Student: The target is the DUF2124 domain-containing protein from Hadesarchaea archaeon.

Target sequence: MPPEGKGVAGMVRAFREVMEELGPGKRVLFLGSEGTCLPFAELLAYACRGLGNSFYFCPGVRIERTVELRWRRGYGFQTGRRVRPGRVDAVVVMGGLALPGSGVGVEEVKGLLPLLLGEGGKVLGFSFMGILERKGWERELGFDRLLDVGLDRVRVR

Starting binder: SKVERLAREAAEKIKEAKSPSDRVQLVLQAALEVETPEEVVELARLAEEKYGIPGVYKDVKEVLSSAYGMSGNLSKEELERAFR

All structures and binding outcomes here are computed, not measured.

What does S66→P do in the binder's fourth helix?

Tutor: It gives a poorer predicted binder. Proline still touches the target's T36, but the binder's A67 loses target F40, and its Y68 loses F128 and M129. Proline lacks a backbone NH and may distort the helix. The starting design remains the baseline.

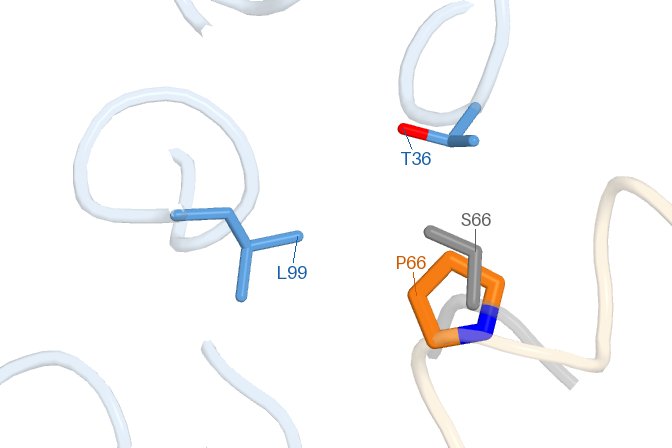
Binder edit S66→P beside target T36 and L99, with the old side chain gray, the new one orange and target residues blue. Here and below, any dashes link polar atoms that lie close in one sampled model; some don't hold up in repeat predictions, and the text doesn't count them.

Student: And A31→Y, in helix 2?

Tutor: That is a large predicted loss, and alanine stays. Alanine rests against the target's V8. Tyrosine reaches A9 too, but the binder's L32 loses its own contact with V8, suggesting that the ring crowds this spot.

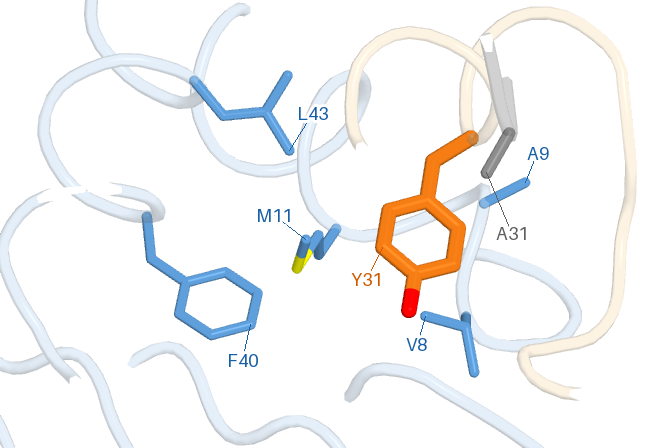
Binder edit A31→Y with target V8, A9, M11, F40 and L43.

Student: What about P37→W, in helix 3?

Tutor: The design is far more likely to bind, by the model, and becomes the baseline. Proline has no consistent contact with the target, whereas tryptophan lies against its G7, V8 and L151. The broad ring probably covers nonpolar surface that was unused, outweighing contacts lost by the binder's A67 and Y68.

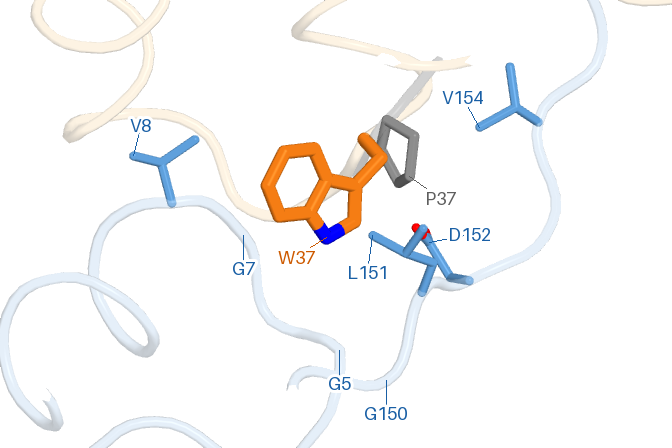
Binder edit P37→W with target residues including G7, V8 and L151.

Student: How does Y68→F fare in helix 4?

Tutor: It is predicted to bind more tightly, so it carries forward. Tyrosine touches the target's L151, D152 and V154 and hydrogen-bonds to the D152 backbone. Phenylalanine instead settles among F128, M129, V149, G150 and L151. Without a hydroxyl to satisfy, the ring seems to suit this largely hydrophobic patch better.

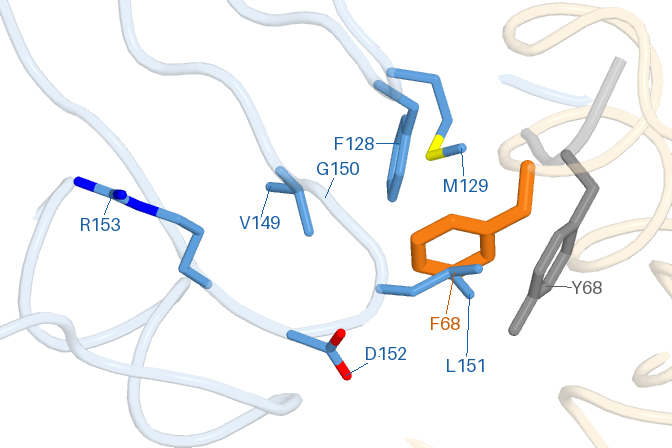
Binder edit Y68→F with target residues including F128, M129, V149, G150 and L151.

Student: What happens with S71→G, further along that helix?

Tutor: The model finds it much less likely to bind, so serine stays. Serine contacts the target's F128 and I131, and its backbone hydrogen-bonds to R134. Glycine only grazes L99, I131 and R134. It offers less surface and may also loosen the helix.

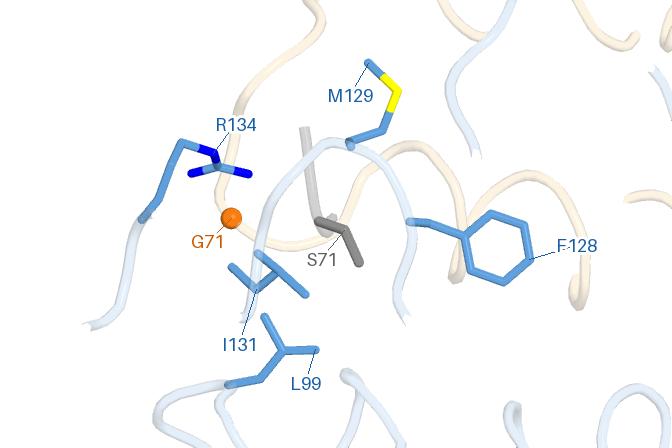
Binder edit S71→G with target L99, F128, M129, I131 and R134.

Student: And Q29→R/S71→G/F83→L together?

Tutor: A predicted loss, leaving the baseline unchanged. In helix 2, arginine keeps glutamine's contacts with target Y46 and the Y75 backbone, and adds L43 and a hydrogen bond to the G74 backbone. Glycine retains the R134 bond but loses F128 and I131. In helix 5, leucine gives up phenylalanine's faint contact with target L151. The loss is smaller than with S71→G alone, but neither companion edit can be singled out as the reason.

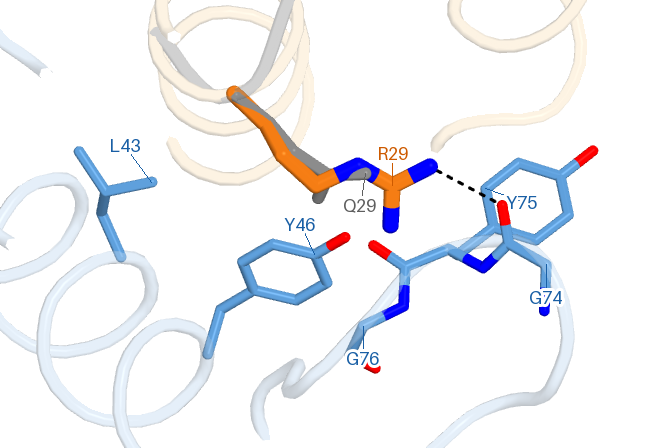
Binder edit Q29→R with target L43, Y46, G74, Y75 and G76.

Student: What does K13→P do in helix 1?

Tutor: It is predicted to be tolerated, scarcely changing the outcome, and the baseline keeps lysine. Proline still touches the target's Y75 but drops lysine's hydrogen bond to the G74 backbone. That bond may matter little, or new ones from the binder's E16 and Q25 may compensate.

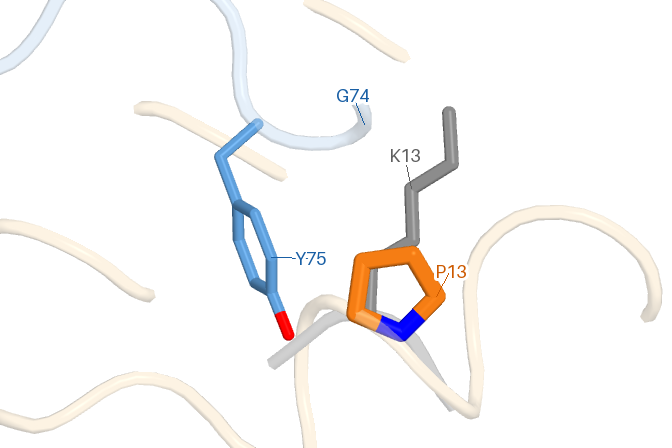
Binder edit K13→P with target G74 and Y75.

Student: How about E16→M/Q29→Y/L74→I?

Tutor: This candidate is predicted to bind more weakly and is set aside. Methionine in helix 1 loses glutamate's contact with target Y75. Tyrosine spreads over the target's Y46, G74, Y75 and G76 but lacks glutamine's hydrogen bond to the Y75 backbone. In a binder loop, isoleucine only brushes target M129, where leucine sat against it. Any of these could contribute.

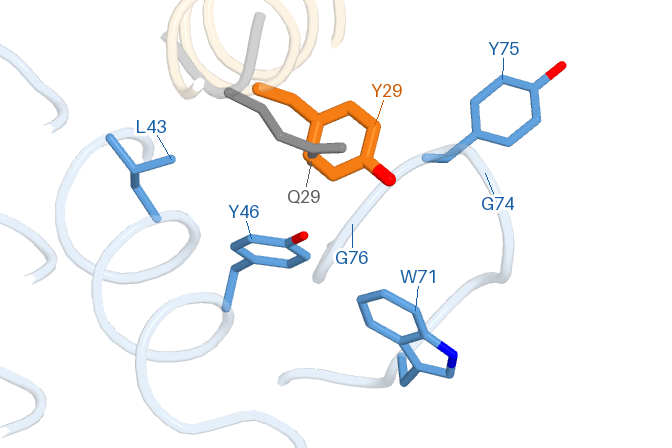
Binder edit Q29→Y with target residues including Y46, G74, Y75 and G76.

Student: And Q25→A/Q29→L/S66→N?

Tutor: Together they make a better predicted binder, which becomes the baseline. In helix 2, alanine keeps the target's P39 and E42 while releasing L43. Leucine stays against Y46, a suitable partner for a nonpolar side chain, without the bond to Y75. Asparagine adds a hydrogen bond to T36. Elsewhere, the binder's E16 forms a salt bridge with target R72, and its D22 bonds to the T79 backbone. This candidate alone cannot apportion the credit.

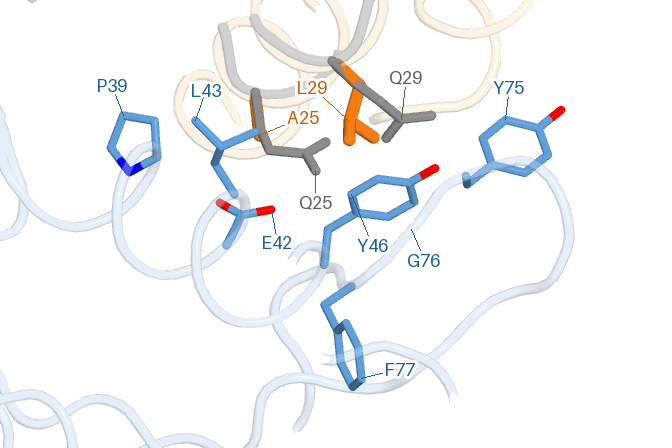
Binder edits Q25→A and Q29→L with target residues including P39, E42, L43, Y46 and Y75.

Student: What if A25→Q restores the glutamine?

Tutor: That is predicted to be damaging, so alanine stays. Glutamine keeps the target's P39 and E42 and adds hydrogen bonds to Q78 and the Y75 backbone. However, the binder's S21 loses its bond to E42, and its D22 loses the T79 backbone. A small residue probably lets its neighbors seat better. This supports a role for alanine in the preceding gain.

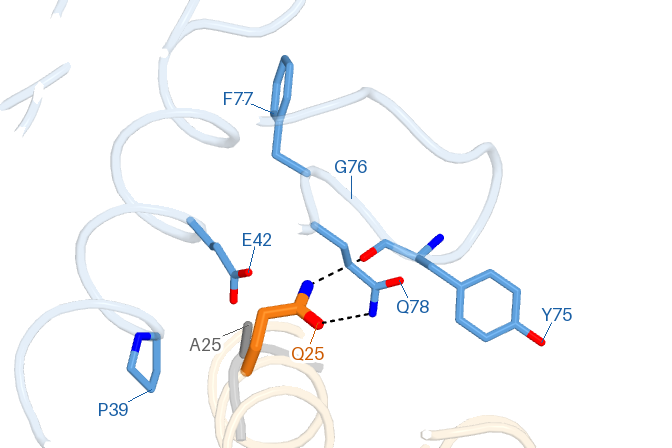
Binder edit A25→Q with target P39, E42, Y75, G76, F77 and Q78.

Student: What about F68→V?

Tutor: The design is less likely to bind, by the model, and the baseline keeps phenylalanine. Valine only skims the target's F128, M129 and L151 and no longer reaches V149 or G150. It is hydrophobic, but apparently too short to fill the patch.

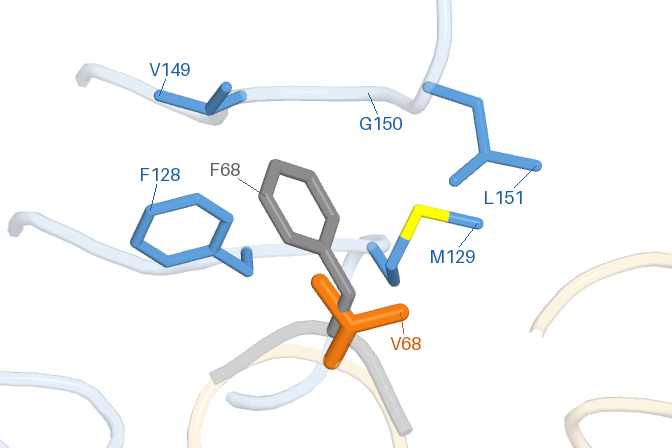
Binder edit F68→V with target F128, M129, V149, G150 and L151.

Student: How does L29→R/L32→E/S71→G do?

Tutor: It is a poorer predicted binder and is not kept. Arginine holds target Y46 and adds bonds to the G74 and Y75 backbones. Glutamate in helix 2 gains a salt bridge with R49 but gives up leucine's packing against V8, A9 and V12. Glycine loses F128, M129 and I131. The new polar bonds may not repay the lost packing, though the edits' shares are unresolved.

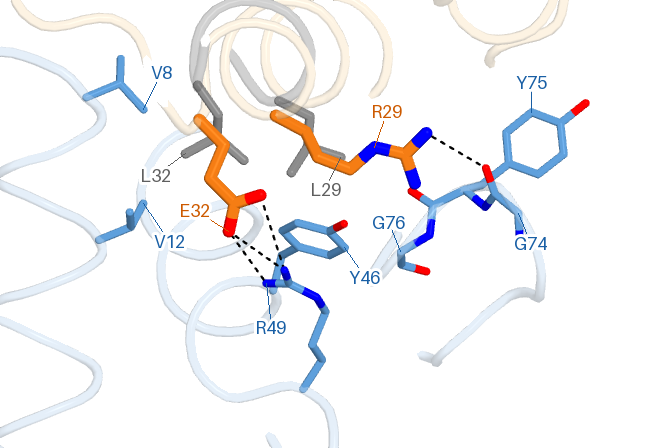
Binder edits L32→E and L29→R with target residues including V8, V12, Y46, R49 and Y75.

Student: And A25→Q/L29→R/M70→Q?

Tutor: The predicted loss is large, and the baseline stands. Q25 trades the target's P39 and E42 for bonds to Q78 and the F77 backbone. R29 again bonds to the G74 and Y75 backbones, while the binder's K13 loses both residues and its E16 loses the R72 salt bridge. In helix 4, Q70 touches target L99 as methionine did. The two longer side chains in helix 2 may disturb their neighbors, but an effect of Q70 cannot be excluded.

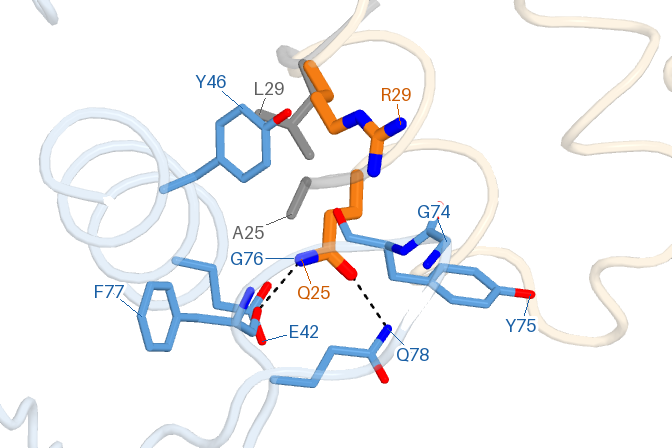
Binder edits L29→R and A25→Q with target residues including Y46, G74, Y75, F77 and Q78.

Student: What comes of A25→Q/A31→G/M70→Q?

Tutor: It is predicted to bind more weakly, so none of these edits is adopted. Q25 bonds to the target's Q78 and Y75 backbone, and the binder's S21 and D22 lose the same bonds as with A25→Q alone, which could account for the result. G31, like alanine in this baseline, only grazes target V8, and Q70 retains L99.

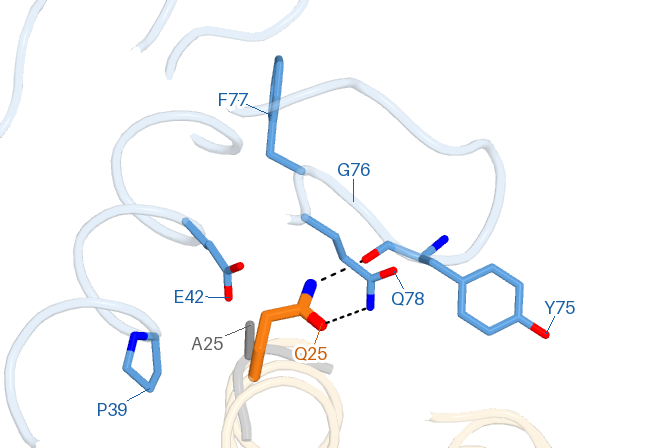
Binder edit A25→Q with target residues including P39, E42, Y75 and Q78.

Student: And A31→G by itself?

Tutor: Predicted binding is essentially unchanged, and alanine stays. Both residues make only glancing contact with the target's V8, so the methyl group seems to add little.

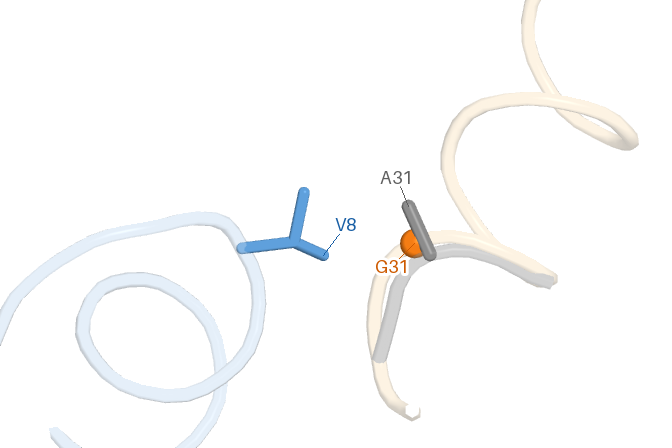
Binder edit A31→G beside target V8.

Student: Which design is best overall?

Tutor: The one carrying Q25→A/Q29→L/P37→W/S66→N/Y68→F. By the model, it is far more likely to bind than the starting design, and its interface is confidently predicted.

Final binder: SKVERLAREAAEKIKEAKSPSDRVALVLLAALEVETWEEVVELARLAEEKYGIPGVYKDVKEVLSNAFGMSGNLSKEELERAFR

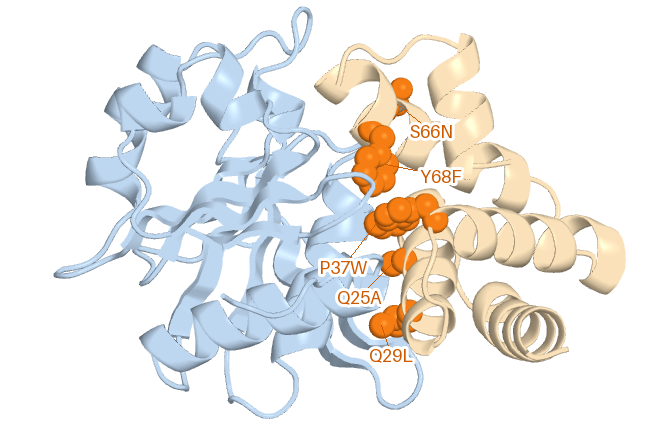
The final complex, with the target pale blue, the binder pale orange and side chains that differ from the start as orange spheres.

Student: What does this target want from a binder?

Tutor: The predictions favor well-fitted hydrophobic contacts. At binder position 37, they favor a large ring against the target's G7, V8 and M11. At 68, they favor phenylalanine among F128, M129 and V149 through L151, over both tyrosine and valine. Serine at 71 preserves packing against F128 and I131, and positions 25 and 31 do best with small side chains.

Leucines at binder positions 28, 29 and 32 cover the target's F40, L43, Y46, V8 and V12, while the binder's E16 pairs with target R72 and its N66 with T36. Their individual contributions remain untested.

The predictions argue against proline at binder position 66, tyrosine at 31, glutamine at 25 and glycine at 71. Extra hydrogen bonds alone do not ensure a predicted gain, especially when neighboring contacts are lost.